Shaping a minibinder against ribonuclease H

The surface of bacterial ribonuclease H considered here runs from a set of strands, across adjoining loops, to a helical region, and it mixes hydrophobic side chains with charged ones.

Target sequence: MGKNLKEVVIYTDGSCLGNPGPGGYGAILMYTDSKGEVHKKELSDKAKETTNNRMELMAAIASLQELKFPCKVTLYSDSQYLCRAYNENWIYGWIKKGFKDVKNPDLWQRLIELTSIHEMTFVWVKGHAENEYNELCDKLARNMAKEAMCELEKELTGEGVD

The binder has 89 residues, arranged as an N-terminal loop and two helices.

Starting sequence: QEDFDDEPPTDEEWAAYHLRGASDALREIRENIRGAEEAIRWHHDHPGASPSPGGNAADEFLETLRGYLNAIRFWADIFLRAIRRYIAI

All structures and outcomes below are computed predictions rather than measurements, and real binding may differ. Each variant carries one replacement in the binder and is compared with the parent sequence, meaning the best design so far.

The first variant has F4M, in the N-terminal loop. In silico, its affinity is on par with that of the parent sequence, which is kept. A flexible hydrophobic chain takes the place of an aromatic ring, but neither design settles into a reliable position on the target, so contacts cannot be compared.

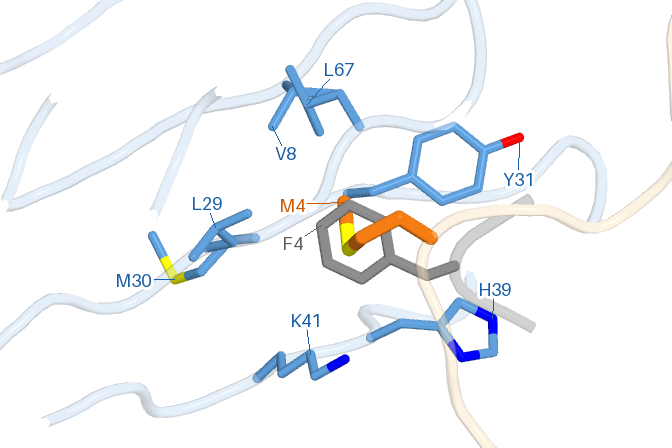
F4M, with the old side chain in gray, the new one in orange, and target residues including L29, Y31 and L67 in blue. The close-ups each come from a single predicted structure, whose polar contacts are dashed; the discussion ignores those that don't recur across predictions.

With R85K, in helix 2, the predicted hold on the target loosens. Lysine keeps the positive charge but offers fewer hydrogen-bond donors. With both placements uncertain, the cause remains open, and arginine stays.

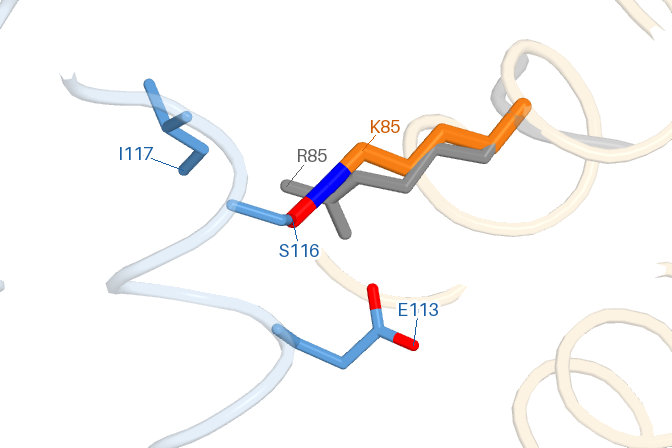
R85K near target E113, S116 and I117, with the old binder laid onto the new pose.

As far as modelled binding goes, G67E in helix 2 is detrimental. It adds bulk and negative charge where there was no side chain, though no dependable contacts show whether either matters. Glycine is retained.

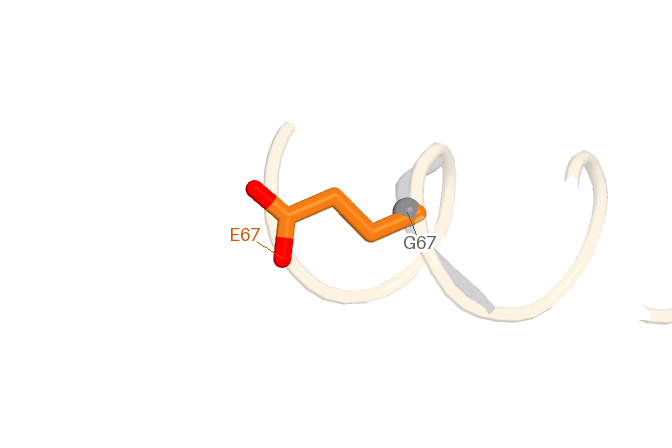
G67E, with the old binder superimposed on the new pose.

Following R81F, also in helix 2, the computed complex shows impaired binding. A charged side chain gives way to a hydrophobic ring, but the docking is too uncertain to explain the loss. The variant is set aside.

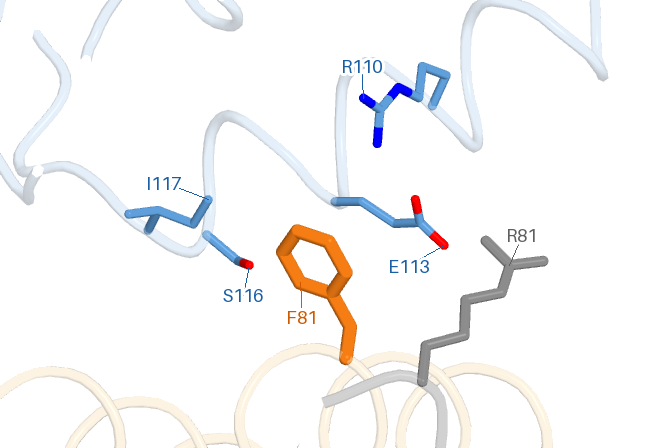
R81F with target R110, E113, S116 and I117.

If W75V is applied to the same helix, binding is expected to go down. Valine offers less packing surface than tryptophan and suits helices less well. Either could contribute, although neither design has a trustworthy pose, and tryptophan remains.

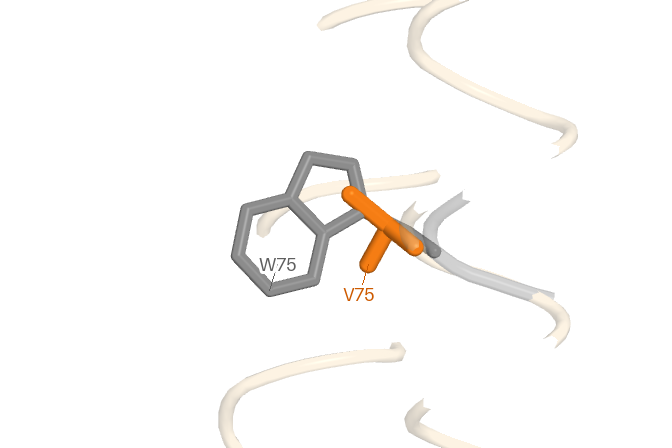
W75V, with the old binder overlaid on the new pose.

The D24T variant, altered in helix 1, is predicted to engage the target far more strongly than the parent sequence does. The binder now takes a defined position, in which T24 rests against target S116 and hydrogen-bonds to its backbone. Threonine has a hydroxyl that can donate a hydrogen bond and a methyl group for packing, whereas a charged aspartate is probably costly to bury here. D24T is carried forward.

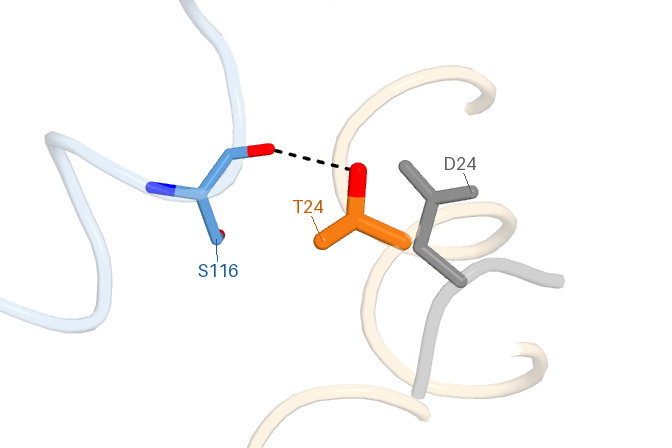
D24T beside target S116.

For Y17W, in helix 1, computed affinity declines relative to the new parent sequence. Tyrosine touches target K68, F69, P70 and I117, while tryptophan keeps only P70, and binder F4 also loses its contact with target K40. The larger ring apparently fits this patch poorly, so tyrosine stays.

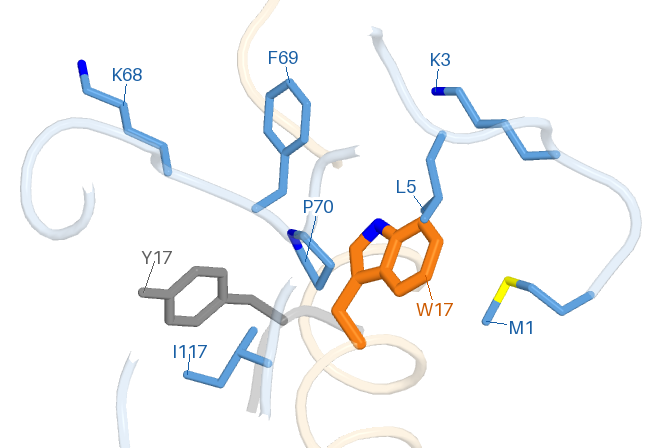
Y17W among target residues including K68, F69, P70 and I117.

With R20L, one turn along, the modelled grip weakens. Arginine lies against target P70 and I117 and hydrogen-bonds to the I117 backbone, but leucine reaches only P70. Among other shifts, binder T24 loses its hydrogen bond to target S116, while helix 2 gains contacts with target K96 and G98. Arginine's length and polar tip seem to help seat helix 1, and it is kept.

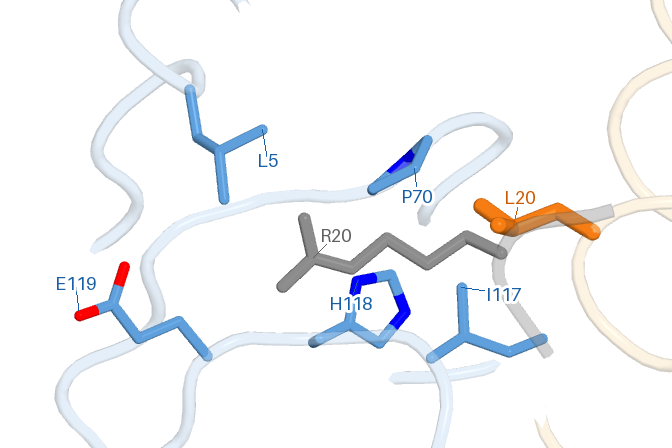
R20L near target P70, I117 and H118.

For predicted binding, D3P in the N-terminal loop is beneficial. Aspartate contacts only target Y31, whereas proline nestles among target V8, Y31 and F69 and makes a backbone-to-backbone hydrogen bond with K68. Binder D5 and E13 gain salt bridges to target K68, and binder E2 meets target Y31, although helix 1 gives up some packing against target K68 and P70. A nonpolar ring plausibly suits this hydrophobic patch while stiffening the loop. D3P joins D24T in the parent sequence.

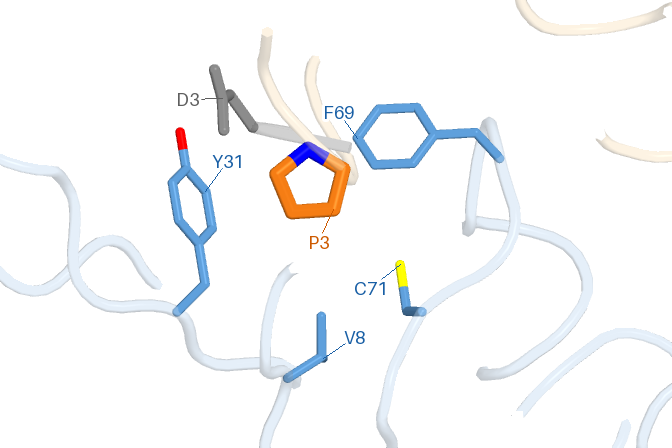
D3P with target V8, Y31, F69 and C71, the old binder laid onto the new pose.

Following E2R, next door in the loop, the complex shows essentially unchanged computed binding. Arginine still lies against target Y31 but lacks glutamate's hydrogen bond to it. This suggests that neither that bond nor the sign of the charge is decisive. The replacement is not adopted.

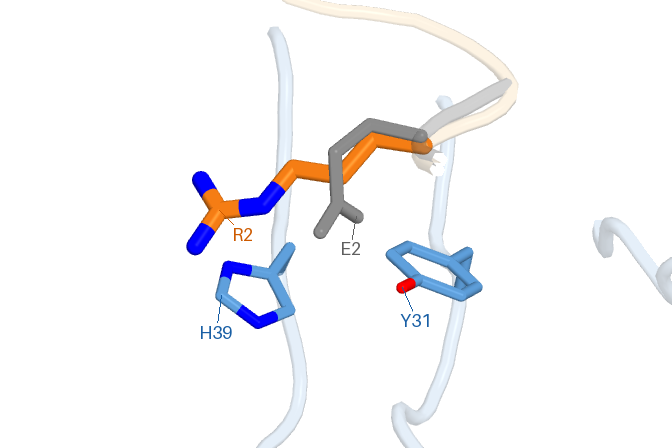
E2R beside target Y31 and H39.

If S23I is introduced into helix 1, binding is expected to stay about level. Neither side chain makes lasting contact with the target, so the added hydrophobic surface presumably has no partner. Serine remains.

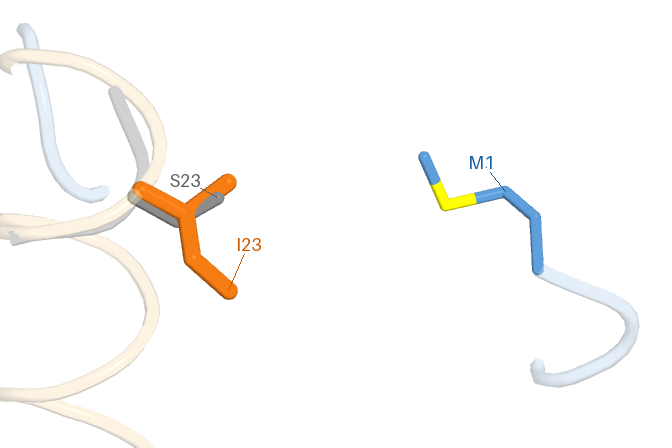
S23I with target M1.

The P3I variant engages the target less strongly in the model than the parent sequence does. Isoleucine preserves proline's contacts and adds target K6. Elsewhere, binder R20 gains a hydrogen bond to the target I117 backbone, and binder E2 loses its packing against target Y31. These contacts do not readily explain the decline. Proline, which is retained, may outperform both isoleucine and aspartate because it restricts the loop's backbone.

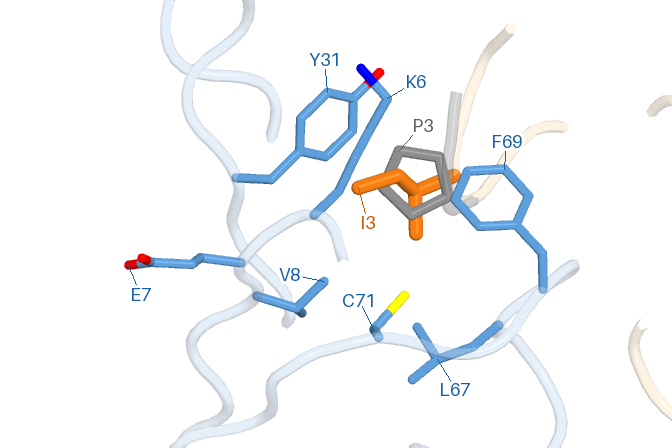
P3I among target residues including K6, V8, Y31 and F69.

In silico, P9Q, later in the same loop, roughly matches the parent sequence in affinity. Glutamine keeps the contact with target K68 and adds a hydrogen bond to its backbone, while the backbone of binder E7 also bonds to that lysine. The new bonds may merely offset the loss of proline's rigidity. The parent sequence stands.

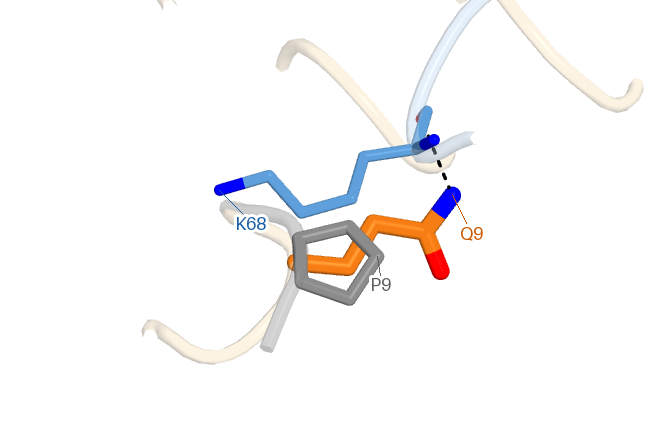
P9Q beside target K68.

With P9D, the predicted hold slackens. Aspartate still touches target K68, and the bond from binder E7 appears again, but there is no salt bridge and no counterpart to glutamine's hydrogen bond. Rigidity is perhaps surrendered with too little in return, so an opposite charge nearby is no guarantee of benefit. Proline stays.

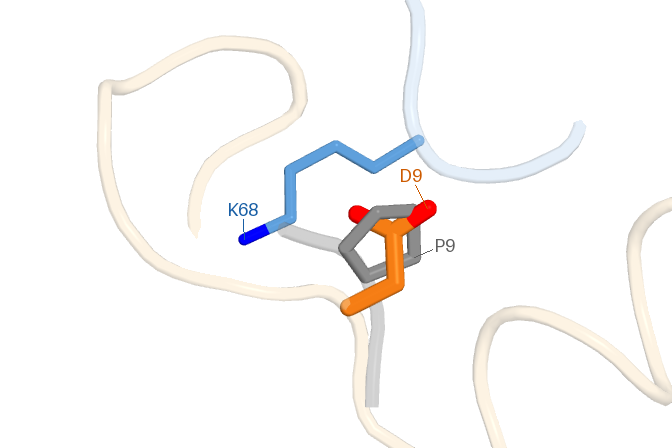
P9D beside target K68.

In terms of modelled binding, F74H in helix 2 is harmful. Phenylalanine fits against target I95, F99, Q109 and I112, whereas histidine meets only I95 and F99. The smaller, more polar ring probably fills this largely hydrophobic site less well, and phenylalanine is kept.

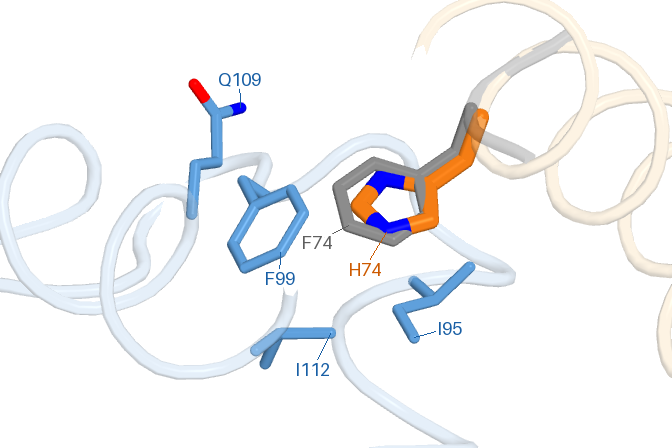
F74H with target I95, F99, Q109 and I112.

Following Y17R, in helix 1, predicted binding is much the same. Arginine preserves tyrosine's contacts with target F69 and I117, adds K68, and hydrogen-bonds to the backbones of Q65 and L67. Binder A16 and R20 also gain interactions, while binder W75 loses contact with target S116. Set beside the tryptophan variant, this suggests that reaching target F69 and I117 matters more than being aromatic. Tyrosine remains in place.

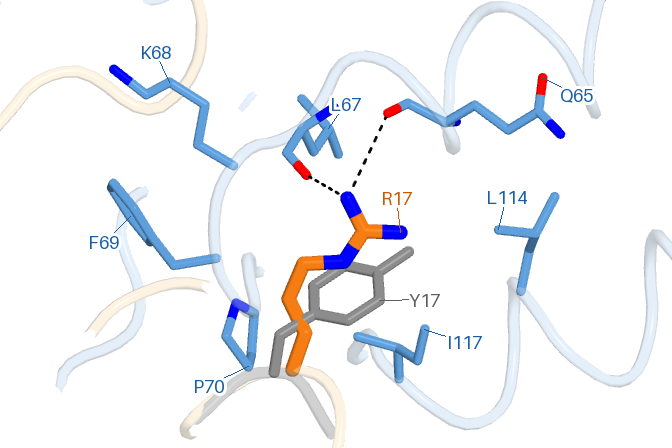
Y17R among target residues including Q65, L67, F69 and I117.

If G67N is made in helix 2, binding is expected to stay flat. Glycine only grazes target K96, and asparagine lies more fully against it. Contact with a flexible lysine may be worth little, and the replacement is not carried forward.

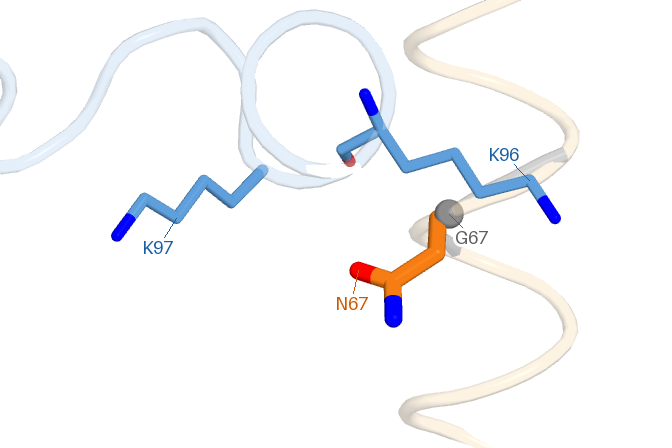
G67N near target K96 and K97.

The F4Q variant, altered in the N-terminal loop, is predicted to engage the target less strongly than the parent sequence does. Phenylalanine lies among target L29, M30, Y31, H39, K40, K41 and L67. Glutamine packs only against L29 and K41, though it forms hydrogen bonds with H39 and K41. Binder E2, P3 and Y17 pick up contacts, but binder E13 loses its salt bridge to target K68. The polar bonds appear unable to repay the loss of the ring's broad packing, so phenylalanine stays.

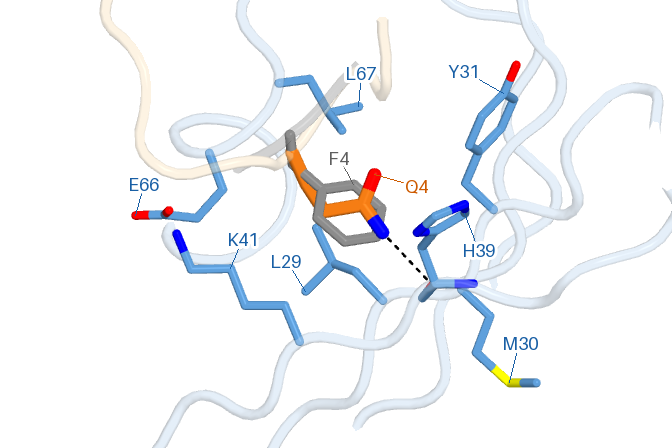
F4Q among target residues including L29, Y31, H39 and K41.

The best design overall carries D3P and D24T. It has a confidently modelled interface and is predicted to bind far better than the starting sequence.

Final sequence: QEPFDDEPPTDEEWAAYHLRGASTALREIRENIRGAEEAIRWHHDHPGASPSPGGNAADEFLETLRGYLNAIRFWADIFLRAIRRYIAI

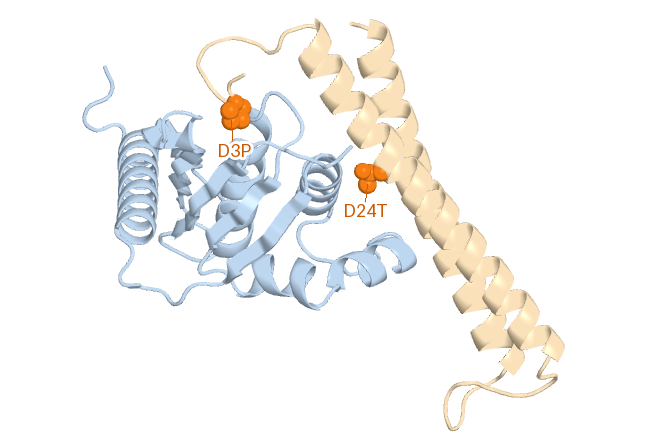
The final complex, with the target in pale blue, the binder in pale orange, and binder P3 and T24 as orange spheres.

The predictions favor a binder that holds this target with its loop and both helices. In the loop, they prefer a rigid, nonpolar proline at position 3, against target V8, Y31 and F69, followed by a broad hydrophobic ring at position 4. Acidic binder residues pair with nearby target lysines, D5 and E13 with K68 and D6 with K41.

In helix 1, the largest predicted gain comes from a small, neutral threonine at position 24, facing target S116. Position 20 favors a long arginine, and position 17 accepts tyrosine or arginine, both of which reach target F69 and I117. In helix 2, binder F74 and W75 cover the hydrophobic patch around target I95 and I112, while binder R81 and R85 form salt bridges with target E113, although replacements at 75, 81 and 85 are tested only in designs of uncertain pose.

The predictions disfavor aspartate at binder positions 3, 9 and 24, glutamate at 67, polar substitutes for the phenylalanines at 4 and 74, isoleucine at 3, tryptophan at 17 and leucine at 20. Extra contacts alone do not ensure better predicted binding, which seems to depend on each side chain suiting the shape and polarity of the surface it faces.